# Shaping a minibinder against a ribosomal protein acetyltransferase

Our target is ribosomal protein S18-alanine N-acetyltransferase, or possibly one domain of it: MLYKVRPMSRDDVTQVTAIDREAFPTMWPPINYHRELENQMAFYIVAVYSPPQGNGTMVFPPDPKPFNWLKNKLSRHDVTGPVETIAGFAGFWMMAGEAHIISLAVKKEHRRRGLGNLLLVNVVIEAIQRDAEIVTLEVRTSNFEAQNLYFKHGFISKGVRRAYYTDNREDALIMTLDNVNSQDCSQRFDSARRALETVF

We start from this helical minibinder of 75 residues: MSAKSAVFYAIYKYMRKNNYDFEEFKKAIEENEKETFLEELRKNFGMNKEKLEVVREFFKEYDIDIEIDDSLLER

Backbone model:
């Protein structure tokens, strides 16, 4: 499997922050993901990239030819094992039975491989497991690709917030997935995750 | 927009505007920013009994030790 999804941990924050800055360069102030991991309302997942390998081949941290690099940097155990490569992340805040997706982003090099779908399906399942009744999000009205993905999974438009995005005063479309704790919705998302696991 | 969603957006926008994490938001509300927050909620999203109750539920759930009376409904 080329990608695996798991909960975000403190070791992921540097790479997640870089992905956030790449995907949302005009959103200020940037989200502090170290603090987000301490936020009781929040839950975040990552997609971990595991490139195809020959048998017995391991991926090591950057370059073992490292004398000058290591001499100048290595005073402790900063590089003690394989560093997982984070390809994307998603997360929500849970409040009163509603999960509000805060971010969903894919690293530029990993885009157009269906990771947005993988992350959305998995983050909705996590919201369901945490007793969400509704999942809601905001999306730029110009972002047709994301909107189509959300429509495919049963999100519907619930309104527009005018001039919501401060960078260009673009409107936000509010999209909501209702009754996510129903048996139908839960089964549909479980099936979608299983199908994605056979592809990734 | 539901009452829960309106209260979420009010909290989220307030935290982002002030560059607060959750503990900083909680401390600010408990110390001196409750009325400022509630007025911003009212101005941006309106106030009704449902929204006020959602705020009370949220504060209770996250141990924000503050009382909110119904005076905002009488505006």
């Amino acid at each position: 499997m080329l990608y695996k999804v798991r909960p975000m941990s403190r070791d992921d924050v540097t790479q997640v922050t870089a992905i956030d800055r790449e995907a949302f360069p005009t959103m200020w102030p940037p989200i502090n993901y170290h603090r987000e991991l301490e936020n009781q309302m929040a839950f975040y997942i990552v997609a971990v990239y595991s490139p195809p390998q020959g048998n017995g081949t391991m991926v090591f941290p950057p370059d073992p030819k490292p004398f000058n690099w290591l001499k100048n940097k290595l005073s402790r155990h900063d590089v003690t094992g394989p560093v997982e490569t984070i390809a994307g992340f998603a997360g929500f805040w849970m409040m009163a039975g509603e999960a509000h997706i805060i971010s969903l982003a894919v690293k530029k090099e990993h885009r157009r491989r269906g990771l947005g779908n993988l992350l959305l399906v998995n983050v909705v399942i996590e919201a369901i497991q945490r007793d969400a009744e509704i999942v809601t999000l905001e999306v730029r009205t110009s972002n047709f690709e994301a909107q189509n993905l959300y429509f495919k999974h049963g999100f519907i438009s619930k309104g527009v917030r005018r001039a919501y995005y401060t960078d260009n005063r673009e409107d936000a479309l509010i999209m909501t997935l209702d009754n996510v704790n129903s048996q139908d919705c839960s089964q549909r998302f479980d099936s979608a995750r299983r199908a994605l696991e056979t592809v990734f | 927009m539901s009452a829960k969603s309106a209260v979420f957006y009010a909290i989220y926008k307030y935290m982002r505007k002030n560059n607060y994490d959750f503990e900083e938001f909680k401390k600010a509300i408990e110390e001196n920013e409750k009325e400022t927050f509630l007025e911003e909620l009212r101005k941006n999203f309106g106030m009704n009994k449902e929204k006020l109750e959602v705020v009370r539920e949220f504060f209770k759930e996250y141990d924000i030790d503050i009382e909110i009376d119904d005076s905002l409904l009488e505006r």

The site centres on target strands carrying W93, M95, H100 and I102, a largely hydrophobic surface that extends to M41 and A96 in loops. Around it lie the target's charged groups, including R35, E36, E98, E138 and R161. The binder lays its first helix across this surface, with support from its second, third and fourth. All the structures and outcomes we discuss are computed predictions rather than measurements, and real binding may differ.

Each variant is built on the best design so far, which I call the parent, and compared with it. Replacements are always in the binder.

## Around the target's M41

We begin with N to Q at position 19 and F to L at position 22. This variant ranks higher. In the loop after helix 1, the asparagine rests on the target's P29, whereas glutamine only grazes P29 and R35. In helix 2, leucine keeps phenylalanine's contact with the target's M41 and adds Q40. A smaller hydrophobic group may fit well there, but we cannot separate the two replacements. Both go forward.

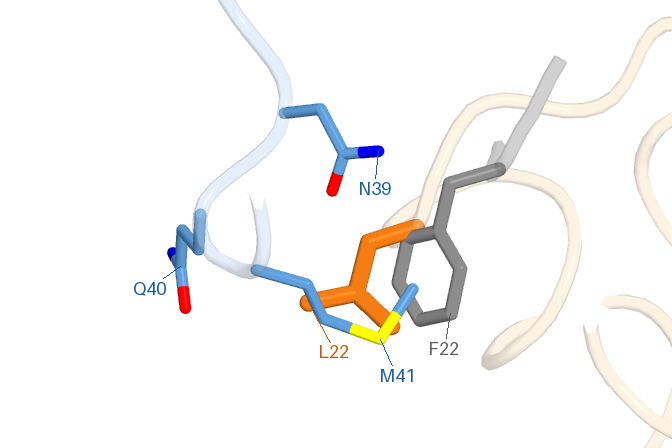
F to L at position 22 beside target N39, Q40 and M41, with the old side chain gray, the new one orange and target residues blue. These views use one predicted model apiece and draw its polar contacts as dashes; the text follows the consensus of the predictions, so the two can differ.

Next come M to L at position 15 and V to Y at position 54, and the design ranks lower. Methionine in helix 1 spans the target's M41 and W93, while the shorter, branched leucine reaches only W93. Position 54, in helix 4, has no lasting target contact either way. The binder's E61 also loses a hydrogen bond to the backbone of target A96. Reduced reach is one possible cause, and we keep the parent.

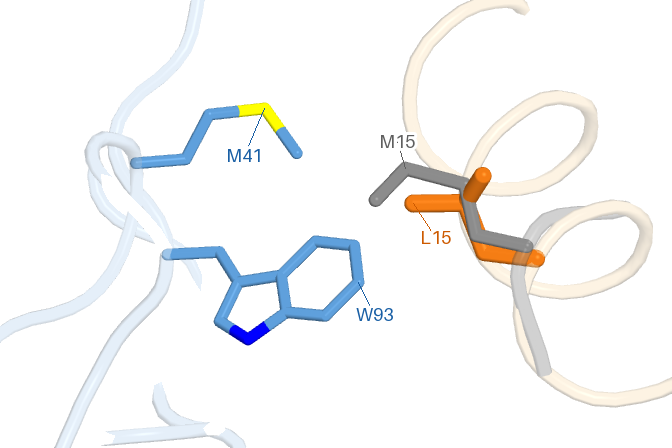
M to L at position 15, with target M41 and W93.

In helix 4, E to W at position 61 with Y to I at position 62 ranks lower. Tryptophan gains contact with the target's M41 and M95 but gives up the hydrogen bond to the A96 backbone. Isoleucine loses both of tyrosine's interactions, the contact with target M41 and a hydrogen bond to the M94 backbone. The added hydrophobic surface apparently does not repay these losses.

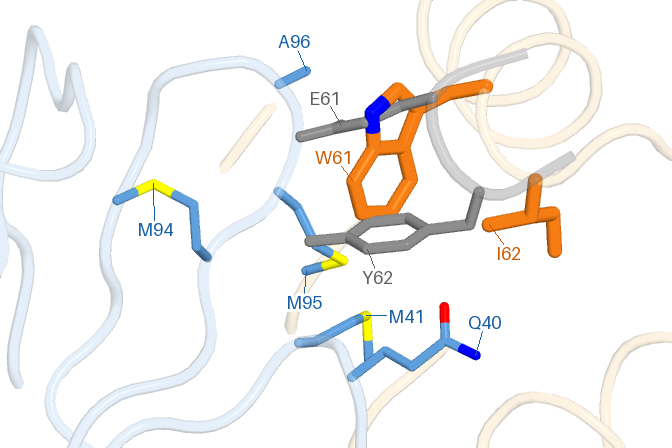
E to W at position 61 and Y to I at position 62, with target Q40, M41, M94, M95 and A96.

Now take L to Q at position 22 and V to E at position 54. The variant ranks far lower. The binder is no longer placed reliably, so we have no new contacts to read. The parent's L22 lies against target Q40 and M41, where a polar amide may fit poorly. A charge at position 54 could also disturb the binder's own fold.

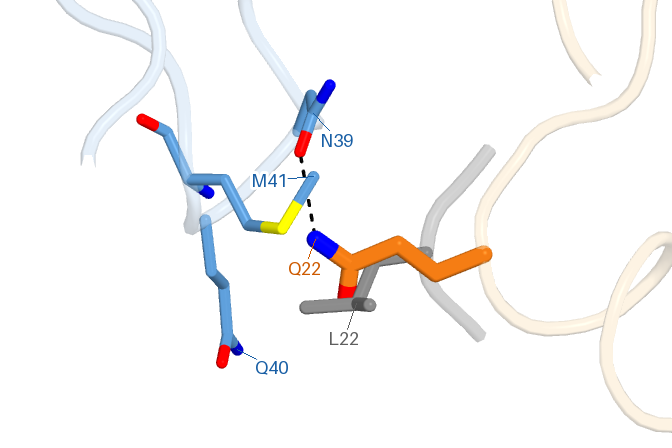
L to Q at position 22, with target N39, Q40 and M41.

## The strands and the R161 edge

In helix 1, F to L at position 8 and Y to W at position 9 together rank higher. The binder shifts on the target. Phenylalanine's contacts with target W93, M95 and H100 give way to leucine's with M95, A96 and E98. At position 9, tyrosine's hydrogen bond to target E138 goes, but the broader tryptophan ring covers H100, T136, L137, E138 and I174. Redistributing bulk may seat the helix better, and both replacements enter the parent.

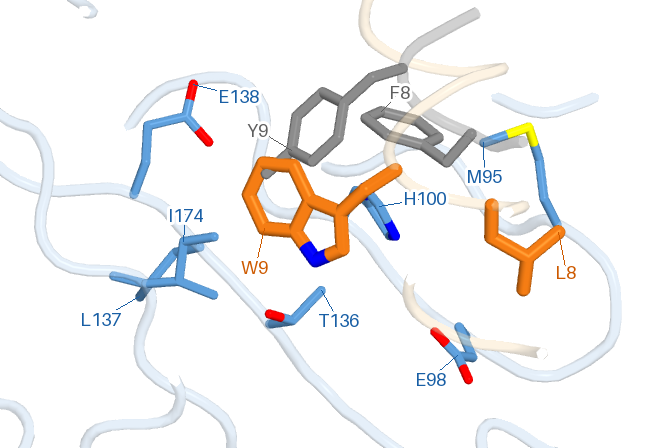
Y to W at position 9 and F to L at position 8, with target M95, E98, H100, E138 and I174.

What about K to R at position 4 with R to Y at position 16? This pair ranks far lower, and no dependable arrangement of the complex emerges. In the parent's first helix, K4 touches target A96 and hydrogen bonds to its backbone, while R16 lies along target W93 and I102. A rigid ring may be a poor substitute for arginine's flexible chain, though the larger charged group at position 4 could also be responsible.

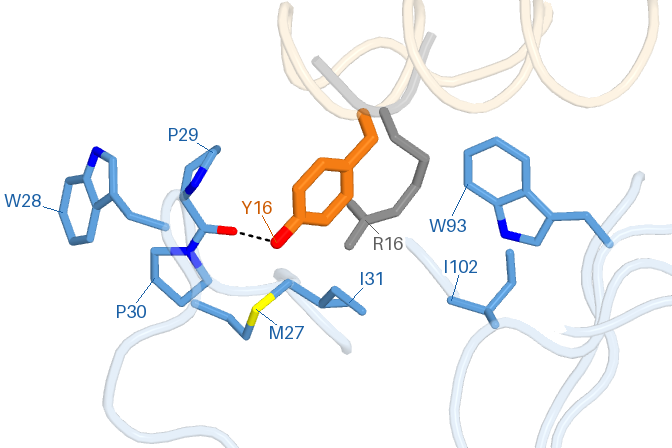
R to Y at position 16, with target M27 through I31, W93 and I102.

We then combine N to R at position 44, F to A at position 45 and L to F at position 72. The result ranks higher, and all three are kept. In helix 3, the old phenylalanine leans on target R161 and the asparagine brushes it. Neither successor holds a target contact, nor does either residue at position 72 in helix 5, so local contacts do not explain the gain. The effect may be indirect: the binder's W9 gains a hydrogen bond to target E138, and its R16 a salt bridge with target E36.

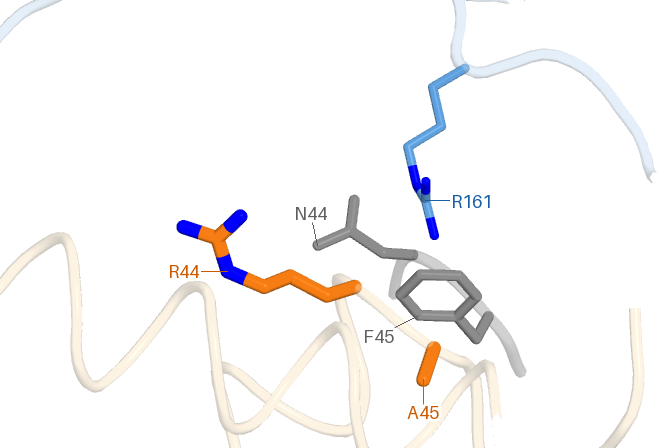
F to A at position 45 and N to R at position 44, with target R161.

With W to Y at position 9 and Q to G at position 19, the ranking is about unchanged. The parent's W9 now lies against target R161 and Y164 while bonding to E138; tyrosine instead meets H100 and R161. Glycine drops the contact with target P29 but preserves a hydrogen bond to R35, which uses the binder's backbone. Either aromatic residue seems workable at position 9, and the parent stays.

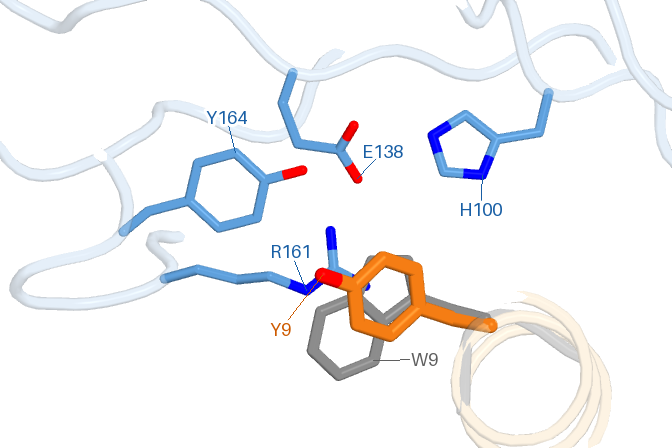
W to Y at position 9, with target H100, E138, R161 and Y164.

## The R35 rim and the hydrophobic centre

Consider Q to V at position 19, D to Q at position 21 and E to W at position 24. This variant ranks far lower. In the parent, D21 in the loop and E24 in helix 2 form salt bridges with target R35. The new glutamine bonds to the R35 backbone and touches target N39, while tryptophan merely skims R35. Valine still meets target P29, but the backbone hydrogen bond from position 19 disappears. Leaving R35 without an acidic partner is a plausible cost.

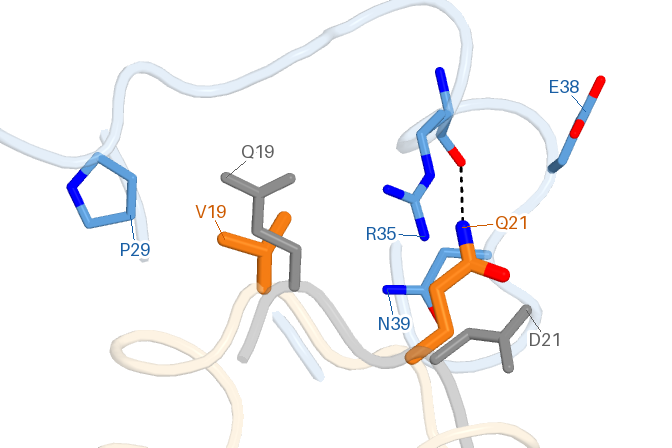
D to Q at position 21 and Q to V at position 19, with target P29, R35, E38 and N39.

Back in helix 1, Y to F at position 12 plus M to W at position 15 ranks lower. Phenylalanine keeps tyrosine's target neighbours, W93, M95, H100 and I102. Tryptophan extends position 15 from target W93 to M41 and M95 as well. However, the binder's F58 loses target M95, and its D21 loses the salt bridge. The large ring may crowd its neighbours, so reaching more of the target need not help.

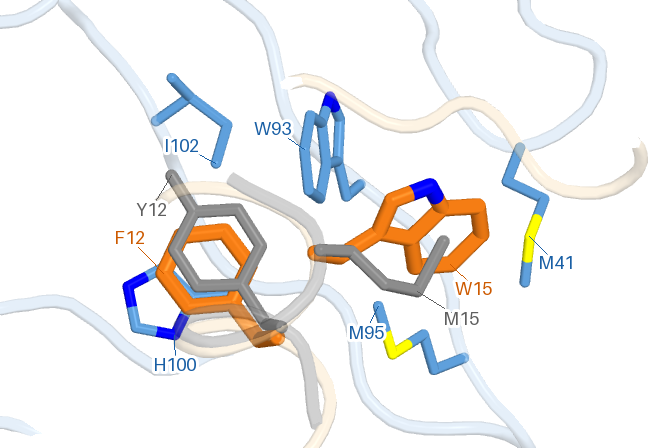
Y to F at position 12 and M to W at position 15, with target M41, W93, M95, H100 and I102.

Pair L to M at position 8 with E to T at position 24, and the design ranks far lower. Methionine touches target M95, A96 and E98 just as leucine does. Threonine, short and neutral, loses hold of target R35, and the salt bridge from the binder's D21 goes too. Suspicion again falls on the unpaired arginine, although methionine may contribute.

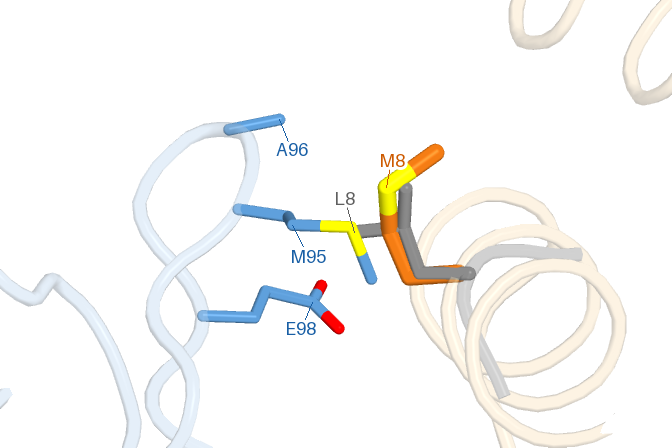
L to M at position 8, with target M95, A96 and E98.

The next variant carries Y to F at position 12, Q to N at position 19 and E to D at position 24. It ranks lower. Locally, little changes: phenylalanine keeps the central contacts, aspartate keeps the salt bridge, and asparagine keeps the backbone bond while leaving target P29. Elsewhere, the binder's L8 loses target M95 and its R16 loses the bridge to target E36. Small adjustments may be adding up along the helix.

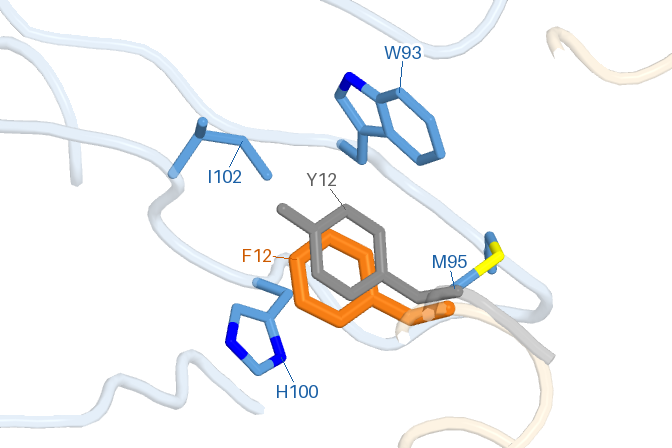
Y to F at position 12, with target W93, M95, H100 and I102.

Now we have Y to L at position 12 with D to T at position 21, which ranks higher. Leucine reaches the same target residues as tyrosine, so this hydrophobic patch does not require a ring. Threonine trades the salt bridge for contact with target N39, leaving the binder's E24 to pair with R35. The binder's I11, M15 and R16 gain contacts with target M95, M41 and I102, respectively, perhaps because the helix settles more snugly. We carry both replacements forward.

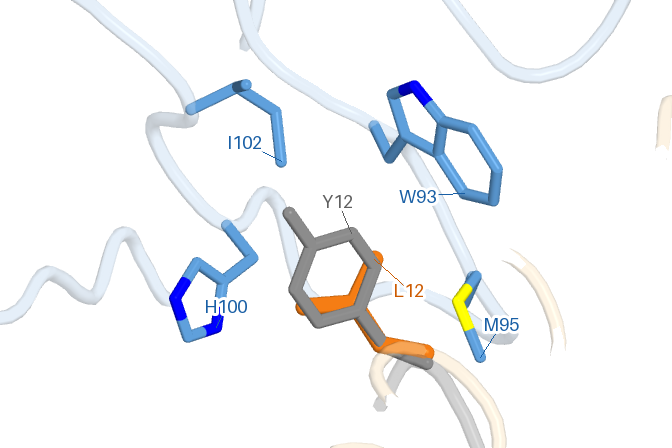
Y to L at position 12, with target W93, M95, H100 and I102.

N to K at position 18 with E to D at position 24 ranks about level with this parent. Position 18, at the end of helix 1, does not engage the target before or after. Aspartate maintains the bridge to target R35, suggesting that charge matters more here than length.

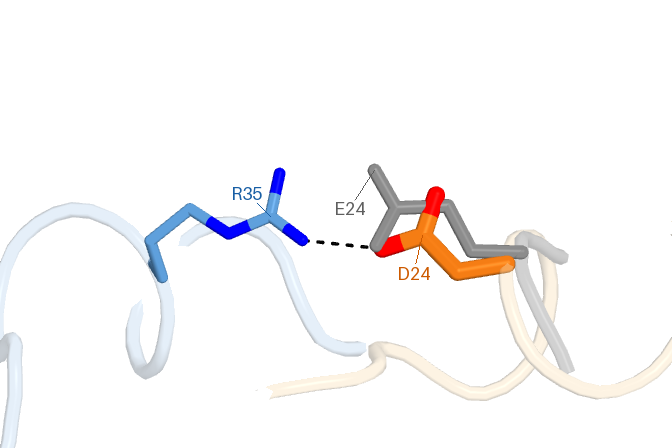
E to D at position 24, with target R35.

When E to D at position 24 comes instead with E to P at position 67, the ranking again holds steady. The salt bridge survives, and loop position 67 has no settled target contact with either side chain. We retain the parent, with its E24.

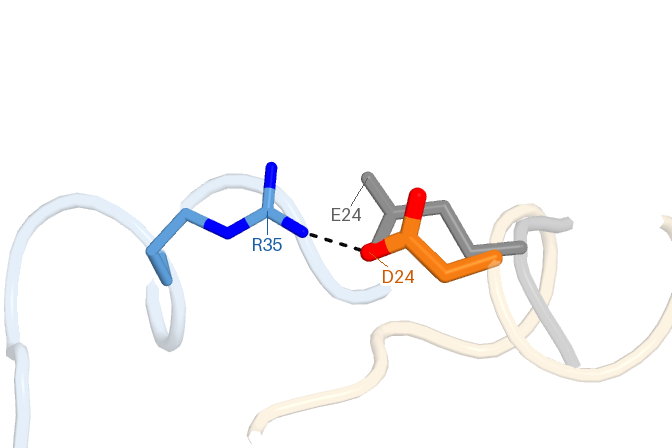
E to D at position 24, shown beside target R35.

## The A96 loop and the periphery

Here we make L to Q at position 8 and Y to F at position 62. The variant ranks far lower. Glutamine still touches target M95 and forms hydrogen bonds to its backbone and to E98, but loses leucine's contact with A96. Those bonds may not repay the cost of taking an amide out of water. Phenylalanine lacks the hydroxyl that bonds to the target's A96 backbone in this parent, and it loses M41 as well. Either replacement could account for the drop.

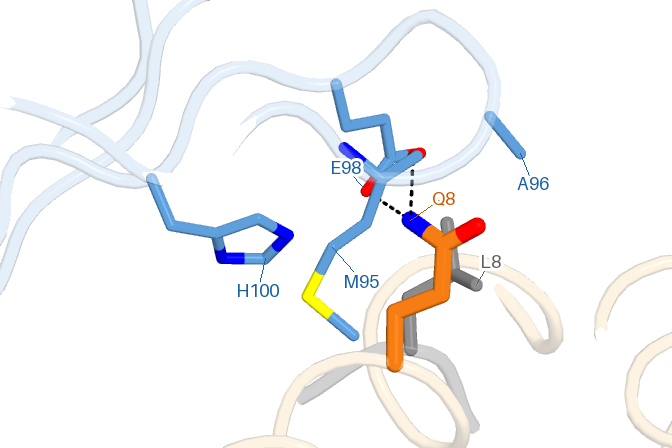
L to Q at position 8, with target M95, A96, E98 and H100.

A to D at position 6 and K to E at position 49 leave the ranking essentially where it is. These positions, in helices 1 and 4, make no persistent target contact in either design, which may be why the charge changes are tolerated. The binder's M1 picks up a contact with target K158, but the parent stays.

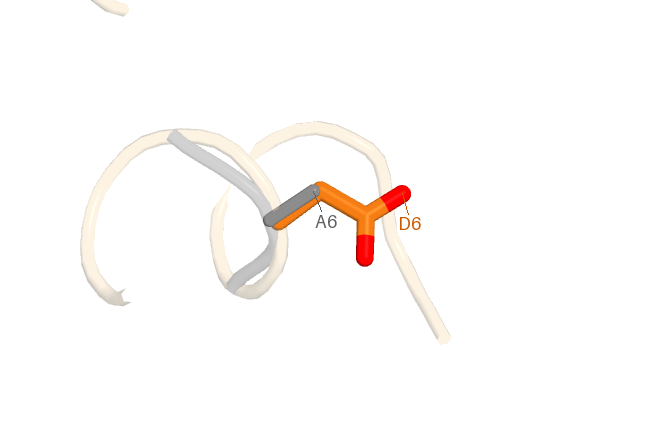
A to D at position 6, with no target residue near enough to be drawn.

## The interface as a whole

The best design is the variant that introduces L12 and T21, inheriting L8, W9, Q19, L22, R44, A45 and F72. It ranks far higher than our starting point, and its interface is predicted with confidence.

Here is its sequence: MSAKSAVLWAILKYMRKNQYTLEEFKKAIEENEKETFLEELRKRAGMNKEKLEVVREFFKEYDIDIEIDDSFLER

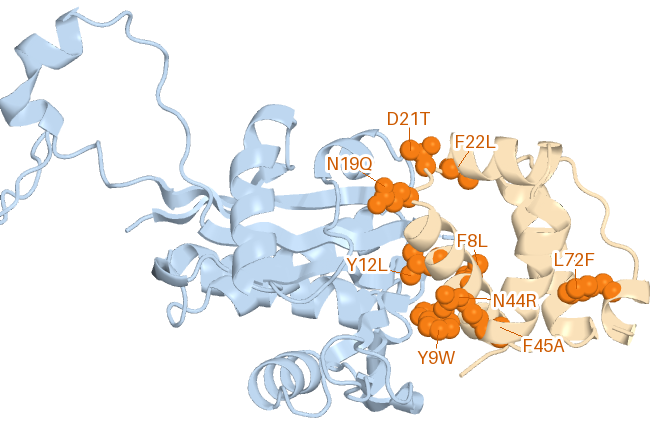
The whole final complex, with the target pale blue, the binder pale orange and side chains that differ from the start as orange spheres.

So what does this target want? Because the replacements come in groups, preferences at single positions remain inferences. The predictions favor a first helix with medium-sized hydrophobic side chains: leucine at position 8 against target M95 and A96, leucine at 12 over W93, M95, H100 and I102, and methionine at 15 spanning M41 and W93. The binder's L22 and F58 extend that cover around target M41, while position 9 suits an aromatic residue, tryptophan or tyrosine.

Around this centre, the predictions favor keeping the binder's K4 and Y62 to hydrogen bond with the target's A96 backbone, its R16 to pair with target E36, and an acid of either length at position 24 to meet target R35. They argue against polar residues at 8 or 22, bulky rings at 15 or 16, giving up the tyrosine at 62, and leaving the target's R35 without a negatively charged partner.